# An antibody Fv against a Dehalococcoidia glutaredoxin family protein

The surface this antibody covers is built around a helix and the glycine-containing loop that follows it. Beside them lie a strand leading into a second loop, and another loop from near the N-terminus. The patch offers hydrophobic side chains, exposed backbone and a few charges. It belongs to a glutaredoxin family protein from a Dehalococcoidia bacterium.

Target sequence: MTDPDVVVYTQPHCAACSQVEHFLESRGVPFTLYDVSQDVAALNEIVSRGYMGTPVTRVGDRWVAGFRRKELESLLHDR

Starting Fv: VH: EVQLLESGGGLVQPGGSLRLSCAASGFKLSETPMNWVRQAPGKGLEWVSSIYGDDSDTYYADSVKGRFTISRDNSKNTLYLQMNSLRAEDTAVYYCAGFDAEEGTMVWGQGTTVTVSS VL: DIQMTQSPSSLSASVGDRVTITCRSSQRIFPFLNWYQQKPGKAPKLLIFVLSIRQSGVPSRFRGSGSETDFTLTISGLQPEDSATYYCQQNNGWEWTFGGGTKVEIK

In silico complex, binder last:
């Protein structure tokens, strides 16, 4: 099983989720989407860490709740 | 055993300041979201503030924004709430709460009482 | 800003009854809805995490369910120790909102 470097945990009708996706797309960053409304394993991944909503973005082993442009830029730069 | 212990509450005049502390034992609060929740006498629960990562990843209820500051000192495994410009409506029991990722449960302290009265 | 409307504000029921507490959000938050129990003079206790996940030590008579904006906590076979105030709570992102609470009393 391949472990993607950038992952976005998302759900339908989530404006902040779309903002993360557009941000990553605009920077040409490949990422994997997991829809937590249809993927129990993905939902469990974020709830086991105490996240109670979407989006949640993982960059390597680092985690970001919500659309945090400056924090996402920093994590992507440090790759 | 995982525990949270709040301290720093007391009686203060309107306009005054207090700093609440929440000492964690049995888990690292640096690796989990930490929260302050308050309850005024005879009232329901009200979320106050959360910290998810470092000091820049913080959130506040509108009623406290600009007056309260959440922070943590990871070397002391302690969460703080700096409360400035206190008002009578800030009178409450203040709880800290955090998610224990290893056990998959929410941990609450016993609360510390803040009374703002002239 | 997400508002949580919880009902009823109080109820009185007998041991063995099935009681239902409802919570409605002003926005779609499914499945991110939690339930807390609070007894007088005590800190809140998380009962149900993310819609329907019972926390360790929570009896199976407590069940959470819901869809989109409408959520229910059901207690099947009410016991004397269930006398408490119950709160729904959402975190659709990183900010919390609690419902107004439901005080459950035993007749």
């Amino acid at each position: 099983m391949t472990d993607p470097d950038v992952v976005v945990y998302t759900q339908p009708h989530c404006a902040a989720c779309s903002q993360v996706e557009h941000f990553l797309e605009s920077r040409g960053v490949p990422f994997t989407l997991y829809d937590v409304s249809q993927d129990v394993a993905a939902l469990n991944e974020i709830v086991s860490r105490g996240y109670m909503g979407t989006p949640v973005t993982r960059v390597g082993d680092r985690w970001v709740a919500g659309f945090r442009r400056k924090e996402l830029e920093s994590l992507l730069h440090d790759r | 055993e995982v525990q949270l212990l709040e301290s720093g509450g007391g009686l203060v005049q309107p306009g005054g300041s207090l700093r609440l502390s929440c000492a964690a034992s049995g888990f690292k609060l640096s690796e989990t979201p930490m929260n302050w929740v308050r309850q005024a006498p005879g009232k329901g629960l009200e979320w106050v503030s959360s910290i998810y990562g470092d000091d820049s990843d913080t959130y506040y209820a509108d009623s406290v924004k600009g007056r309260f500051t959440i922070s943590r000192d990871n070397s002391k495994n302690t969460l703080y709430l700096q409360m400035n410009s206190l008002r009578a409506e800030d009178t409450a029991v203040y709880y800290c709460a955090g998610f224990d990722a290893e056990e998959g449960t929410m941990v609450w302290g016993q609360g510390t009482t803040v009374t703002v009265s002239s | 800003d997400i508002q949580m409307t919880q009902s009823p504000s109080s109820l009185s029921a007998s041991v063995g009854d099935r009681v239902t507490i409802t919570c409605r959000s002003s926005q779609r938050i499914f499945p991110f809805l939690n339930w807390y129990q609070q007894k007088p003079g005590k800190a809140p206790k998380l009962l149900i995490f993310v819609l329907s996940i019972r926390q360790s030590g929570v009896p199976s008579r407590f069940r959470g369910s819901g869809s989109e904006t409408d959520f229910t906590l059901t207690i099947s076979g009410l016991q004397p120790e269930d006398s408490a105030t119950y709160y729904c709570q959402q975190n659709n992102g990183w900010e919390w909102t609690f419902g107004g609470g439901t005080k459950v009393e035993i007749k």

Binder residues carry H: for the heavy chain or L: for the light chain, and target residues have no prefix. Numbering is sequential along each chain and follows no antibody scheme. All structures and effects on binding here are computed, not measured. Each round mutates the running best, which at first is the starting Fv.

## Round 1: L:N91D

L:N91, in CDR-L3, rests against M52. L:N91D keeps its shape but adds a negative charge.

The variant is a poorer predicted binder and is dropped. It cannot be placed reliably on the target, so there are no new contacts to interpret. A short carboxylate may be costly to bury in this setting, but that is a guess.

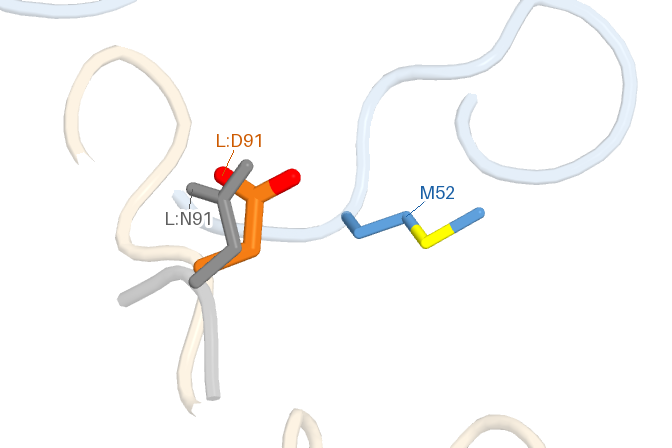
L:N91D beside M52, with the old side chain in gray, the new one in orange and the target in blue. Here and below, any dashes link polar atoms that lie close in one sampled model; only those that persist from model to model count as bonds in the text.

## Round 2: L:I53R

L:I53R puts a long, charged side chain in CDR-L2, where the isoleucine makes no lasting contact with the target.

The predicted effect is strongly positive, and this becomes the running best. L:R53 hydrogen-bonds to N44 on the helix, and elsewhere H:D57 gains a hydrogen bond to the A65 backbone. Arginine probably helps by reaching a polar partner that isoleucine cannot use.

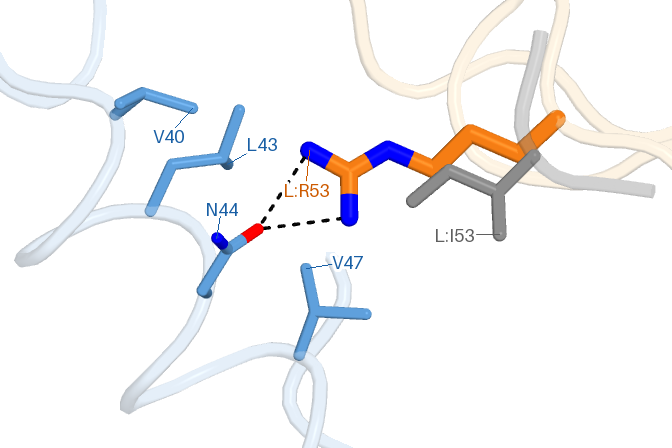
L:I53R with V40, L43, N44 and V47.

## Round 3: L:R53 background, H:Y59I

H:Y59, in CDR-H2, lies against R68 and hydrogen-bonds to the A65 backbone. H:Y59I substitutes a branched aliphatic side chain.

The mutation is predicted to destabilize the complex, so tyrosine stays. Isoleucine holds no steady contact, and the binder shifts. New contacts form, including hydrogen bonds from CDR-L3 to the M52 and T54 backbones, but the heavy chain loses contacts with G50, Y51 and A65. Tyrosine's ring and hydroxyl seem to help seat CDR-H2.

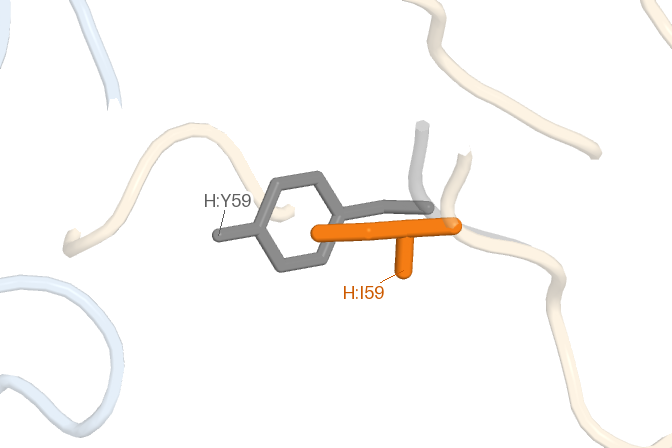
H:Y59I, with the old binder superimposed on the new pose.

## Round 4: H:F99W

In CDR-H3, H:F99 covers S48, R49 and G50, where the helix ends. H:F99W enlarges the ring system and adds an NH group.

This is a much better predicted binder and takes over as the running best. Tryptophan still covers R49 and G50, extends to M52 and hydrogen-bonds to the S48 backbone. Helix C-termini expose carbonyl oxygens, which likely suits an aromatic side chain that can donate a hydrogen bond.

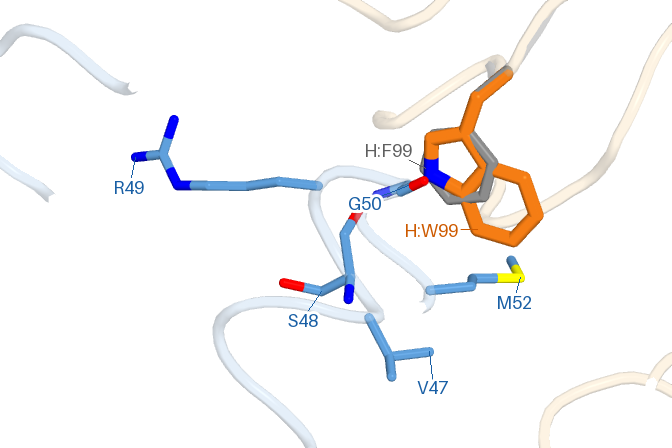
H:F99W with V47, S48, R49, G50 and M52.

## Round 5: H:A101T

H:A101, also in CDR-H3, only grazes S48. H:A101T adds a hydroxyl and a methyl group.

Predicted binding is about the same, and alanine is retained. Threonine meets R49 and H:D57 meets E71, while L:F32 loses touch with Q11 and V36. The gains and losses may cancel.

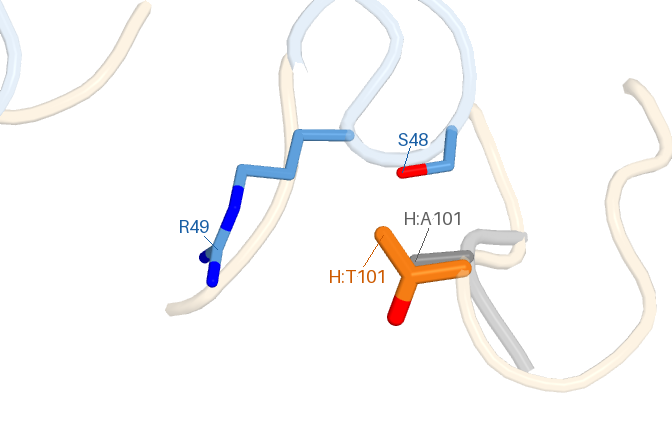
H:A101T beside S48 and R49.

## Round 6: H:D54S/H:T58I/L:N91S

In CDR-H2, H:D54 forms a salt bridge with R62 but also sits against the like-charged E71, and H:T58 hydrogen-bonds to R68 through its own backbone. L:N91 now only brushes M52 and G53. H:D54S/H:T58I/L:N91S changes all three.

Together they are predicted to stabilize the complex, and all enter the running best. H:S54 gives up the salt bridge and hydrogen-bonds to E71, H:I58 keeps the backbone bond, and L:S91 packs against M52 and bonds to its backbone. L:F32 loses Q11 and V36, and L:W94 loses a bond to the P55 backbone. Relieved repulsion and a closer fit at M52 are both plausible causes, but no mutation can be credited alone.

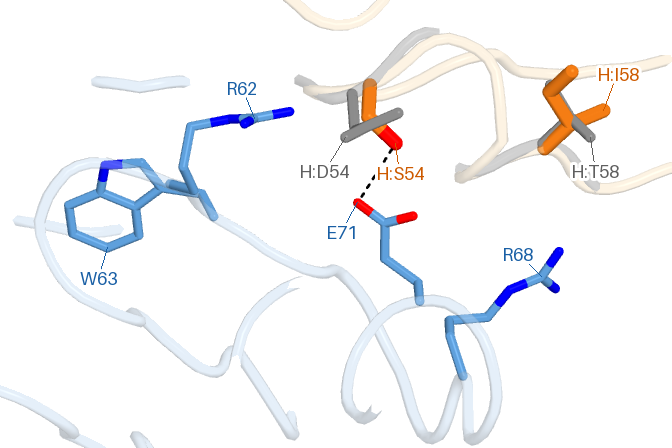
H:D54S/H:T58I with R62, W63, R68 and E71.

## Round 7: H:Y59L/H:W99E/L:R53W

H:Y59L/H:W99E/L:R53W replaces the tyrosine that touches A65 and R68, the tryptophan at the helix end and the arginine bonded to N44.

The predicted effect is strongly negative, and the set is discarded. The binder shifts: H:L59 has no stable contact, H:E99 touches only G50, and L:W53 lies on N44 and V47 without the hydrogen bond. H:P33 and H:Y52 also lose packing on the central loop. Each replaced side chain supplied a hydrogen bond, and their combined loss probably contributes, though the shares are unknown.

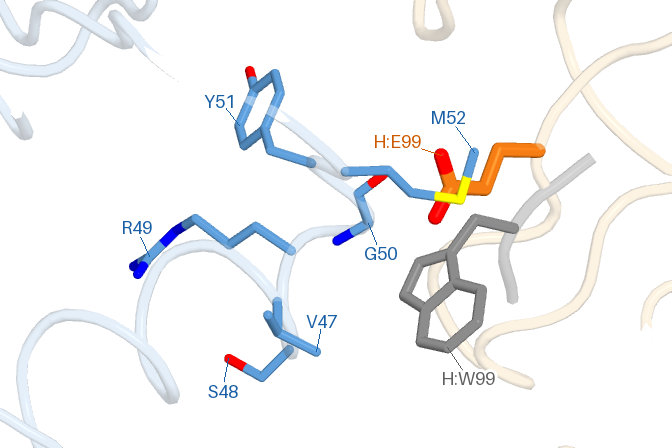
H:W99E with the target stretch from V47 to M52.

## Round 8: L:F49W

L:F49 is a framework residue that touches V47 and M52. L:F49W gives it a larger aromatic group.

The predicted effect is neutral, so the running best stands. Tryptophan touches the same residues, while L:F32 gains V47 and L:S91 loses its packing against M52. Phenylalanine appears large enough for this patch already.

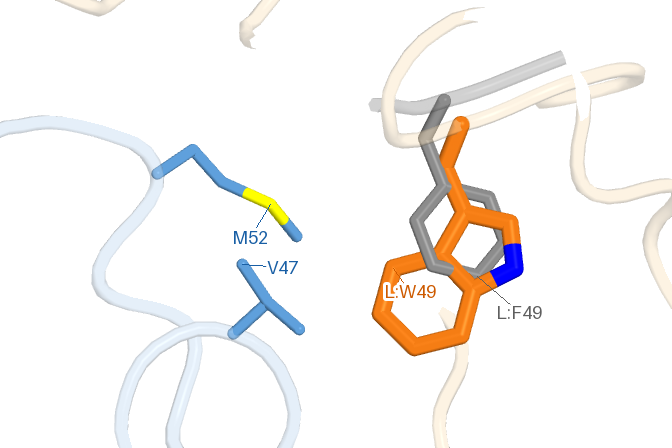
L:F49W beside V47 and M52.

## Round 9: L:N92H

L:N92, in CDR-L3, hydrogen-bonds to the T54 backbone. L:N92H exchanges its amide for an imidazole.

The variant is neither a better nor a poorer predicted binder and is not kept. Histidine preserves the bond and adds packing on T54, while H:P33 loses Y51. Both side chains can donate and accept hydrogen bonds, which may make them interchangeable here.

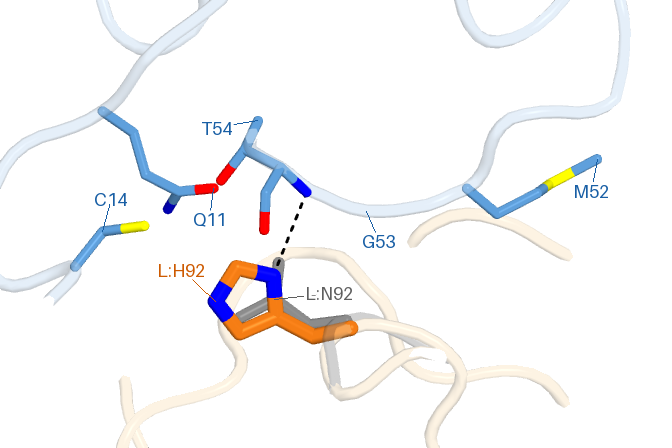
L:N92H with Q11, C14, M52, G53 and T54.

## Round 10: L:W94F

L:W94, in CDR-L3, spreads across Y51 through T54, V56, A65 and G66, and bonds to the T54 backbone. L:W94F makes this aromatic group smaller.

Predicted stability hardly changes, and tryptophan stays. Phenylalanine covers much of the same surface, adding P55 but leaving M52 and V56. Hydrogen bonds to T54 disappear both here and at L:N92, which suggests that aromatic coverage matters more than those bonds.

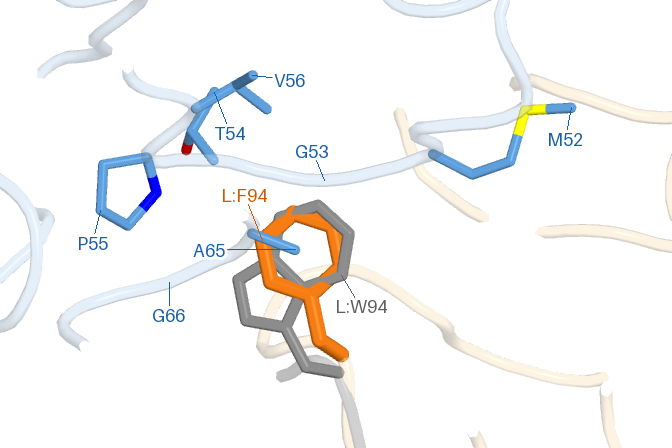
L:W94F with M52 through V56, A65 and G66.

## Round 11: L:F32N

L:F32, in CDR-L1, nestles against L43, M52, G53 and T54. L:F32N replaces its ring with a small polar amide.

This mutation is predicted to destabilize the complex greatly and is rejected. Asparagine only skims Q11, M52 and G53. L:S91 loses packing on M52 and L:N92 its bond to T54, although L:W94 gains a bond to the P55 backbone. The phenyl ring probably fills a hydrophobic space between helix and loop while supporting CDR-L3.

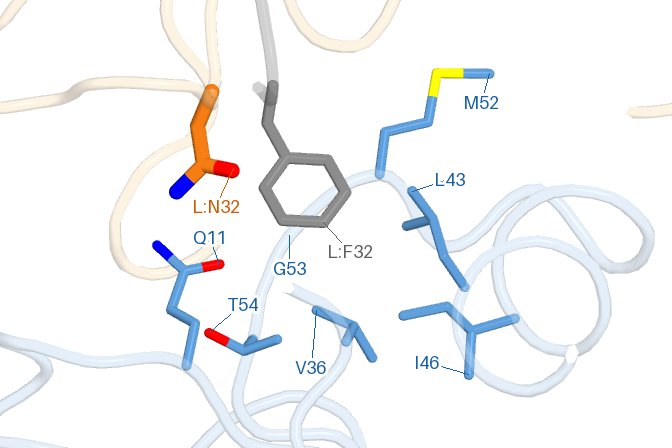
L:F32N with Q11, V36, L43, I46, M52, G53 and T54.

## Round 12: H:Y52I/L:F32I/L:W94Y

H:Y52, in CDR-H2, touches Y51 and A65, L:F32 spans L43 and the central loop, and L:W94 links that loop to A65 and G66. H:Y52I/L:F32I/L:W94Y alters all of these aromatics.

The result is a far poorer predicted binder, and none is carried forward. H:I52 keeps the same partners, but L:I32 reaches only M52 and G53. L:Y94 bonds to the G53 and P55 backbones while covering less of the loop, and other contacts with Y51 and M52 vanish. Losing the ring at L:32 fits round 11 as an explanation, but the other mutations may contribute.

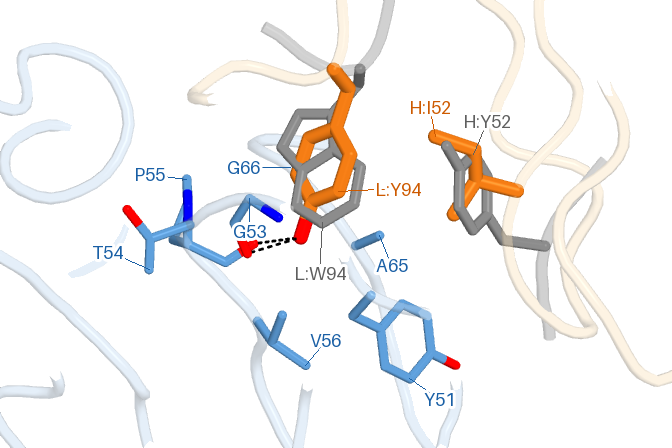
L:W94Y/H:Y52I with Y51, G53 through V56, A65 and G66.

## Round 13: L:F30D

L:F30, in CDR-L1, uses its backbone to hydrogen-bond to Q11. L:F30D turns an aromatic side chain into an acidic one.

There is no appreciable predicted effect, and the running best is unchanged. The bond persists, probably because a main-chain contact asks little of the side chain.

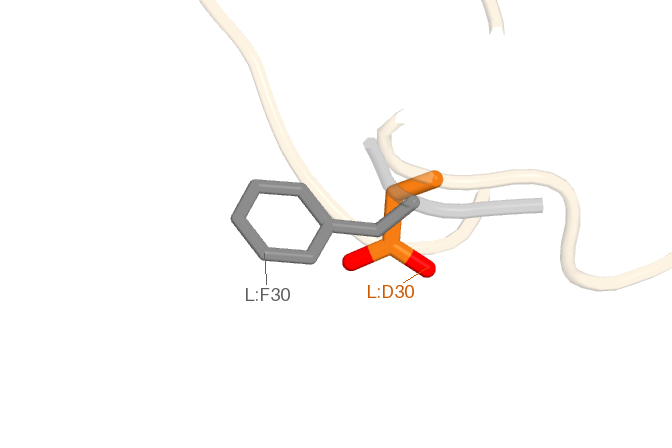
Close-up of L:F30D.

## Round 14: L:R28Y

Nearby, L:R28 lies against H13 and hydrogen-bonds to the P12 backbone. L:R28Y swaps its charged group for a phenol.

The variant is a comparable predicted binder, and arginine remains. Tyrosine keeps the H13 contact without the hydrogen bond. That bond may be worth little because water competes for it at the interface edge.

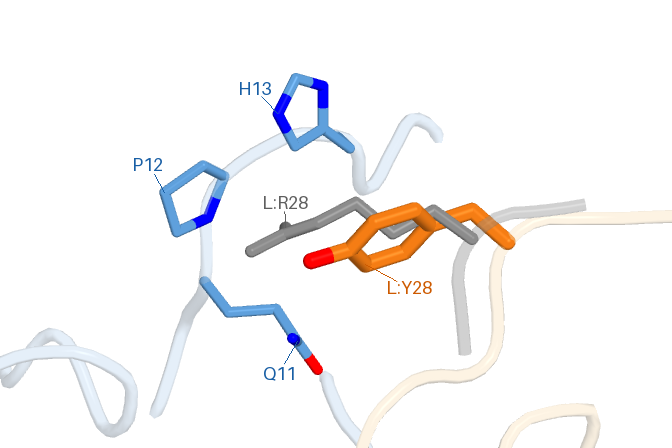
L:R28Y with Q11, P12 and H13.

## Round 15: L:S91E

L:S91 touches M52 and bonds to its backbone. L:S91E introduces a longer, negatively charged side chain.

The mutation is predicted neither to stabilize nor to destabilize the complex, so serine stays. Glutamate packs against M52 without the bond, and H:P33 loses Y51. Charge alone therefore seems not to explain round 1. Glutamate's length may let its carboxylate reach water, but the surrounding binder has also changed since then.

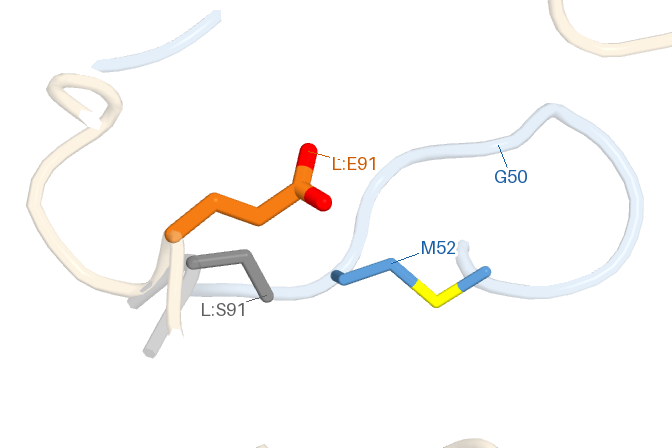
L:S91E beside G50 and M52.

## Round 16: H:P33R

H:P33, in CDR-H1, sits against G50 and Y51. H:P33R replaces a compact, rigid residue with a long, charged one.

The predicted effect is large and negative, and proline is kept. Arginine finds no steady partner, and CDR-H2 suffers too: H:Y52 loses packing on A65, H:G53 its bond to Y51, and H:D57 its bond to A65. Proline likely permits a close approach on which these neighbours depend.

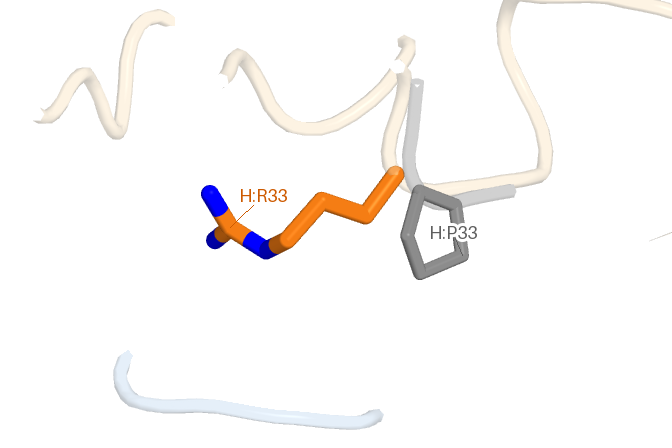
H:P33R, with the old binder overlaid on the new pose.

## Round 17: L:F49Y

L:F49Y adds a hydroxyl to the framework ring that rests on V47 and M52.

Predicted binding holds level, and phenylalanine remains. Tyrosine makes the same contacts. Together with round 8, this suggests that any of the three aromatic side chains serves here.

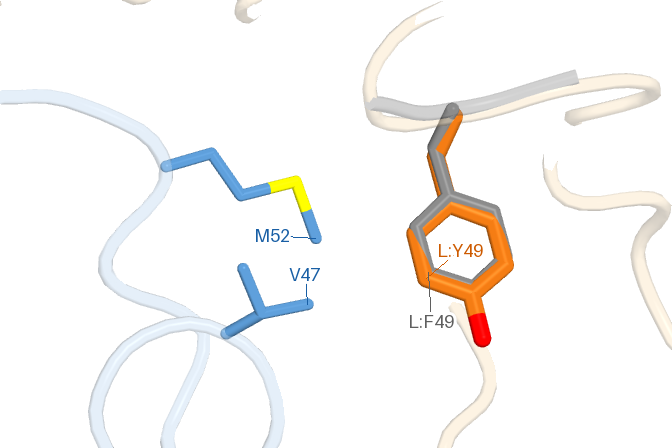
L:F49Y beside V47 and M52.

## Round 18: H:D57R/H:W99F/L:F32G

H:D57, in CDR-H2, forms a salt bridge with R68, touches A65 and bonds to its backbone. H:W99 covers the helix end, and L:F32 lies between L43 and the central loop. H:D57R/H:W99F/L:F32G reverses the first one's charge, returns the second to phenylalanine and removes the third's side chain.

The variant is a much poorer predicted binder and is set aside. No dependable pose emerges, so contacts cannot explain the result. Rounds 4 and 11 suggest costs at H:99 and L:32, and arginine could repel R68, but these effects are not separated.

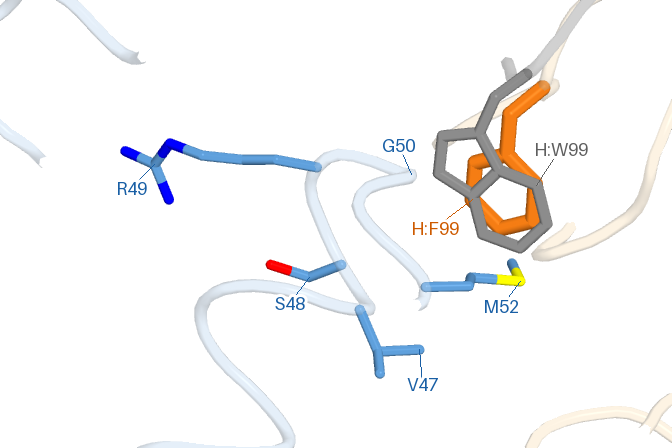
H:W99F with V47, S48, R49, G50 and M52, the variant superimposed on the earlier design's pose.

## The resulting design

The overall best is the design from round 6, carrying H:D54S/H:T58I/H:F99W/L:I53R/L:N91S. It is a far better predicted binder than the starting Fv, and its interface is modelled with confidence.

Final Fv: VH: EVQLLESGGGLVQPGGSLRLSCAASGFKLSETPMNWVRQAPGKGLEWVSSIYGSDSDIYYADSVKGRFTISRDNSKNTLYLQMNSLRAEDTAVYYCAGWDAEEGTMVWGQGTTVTVSS VL: DIQMTQSPSSLSASVGDRVTITCRSSQRIFPFLNWYQQKPGKAPKLLIFVLSRRQSGVPSRFRGSGSETDFTLTISGLQPEDSATYYCQQSNGWEWTFGGGTKVEIK

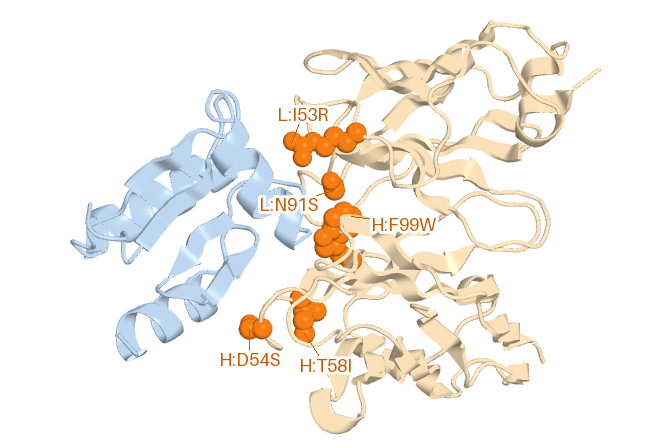
The whole final complex, with the target in pale blue, the binder in pale orange and side chains that differ from the start as orange spheres.

## What this target wants from a binder

The predictions favor close packing around the loop from G50 to T54, with phenylalanine at L:32, proline at H:33 and tryptophan at H:99, which also bonds to the helix end. Aromatics at L:49 and L:94 complete this cover with more latitude: phenylalanine, tyrosine or tryptophan at the first, and tryptophan or phenylalanine at the second.

Around that core, they favor side chains that reach polar partners: arginine at L:53 for N44, and tyrosine at H:59 for A65 and R68, alongside the aspartate at H:57. Serine at H:54 near E71, isoleucine at H:58 and serine at L:91 are supported only as a group. L:28, L:30, L:92 and H:101 tolerate the substitutions tried, with no predicted gain.

The predictions argue against removing the ring at L:32 or H:59, placing a long, charged side chain at H:33, and, at least in the starting Fv, putting aspartate at L:91.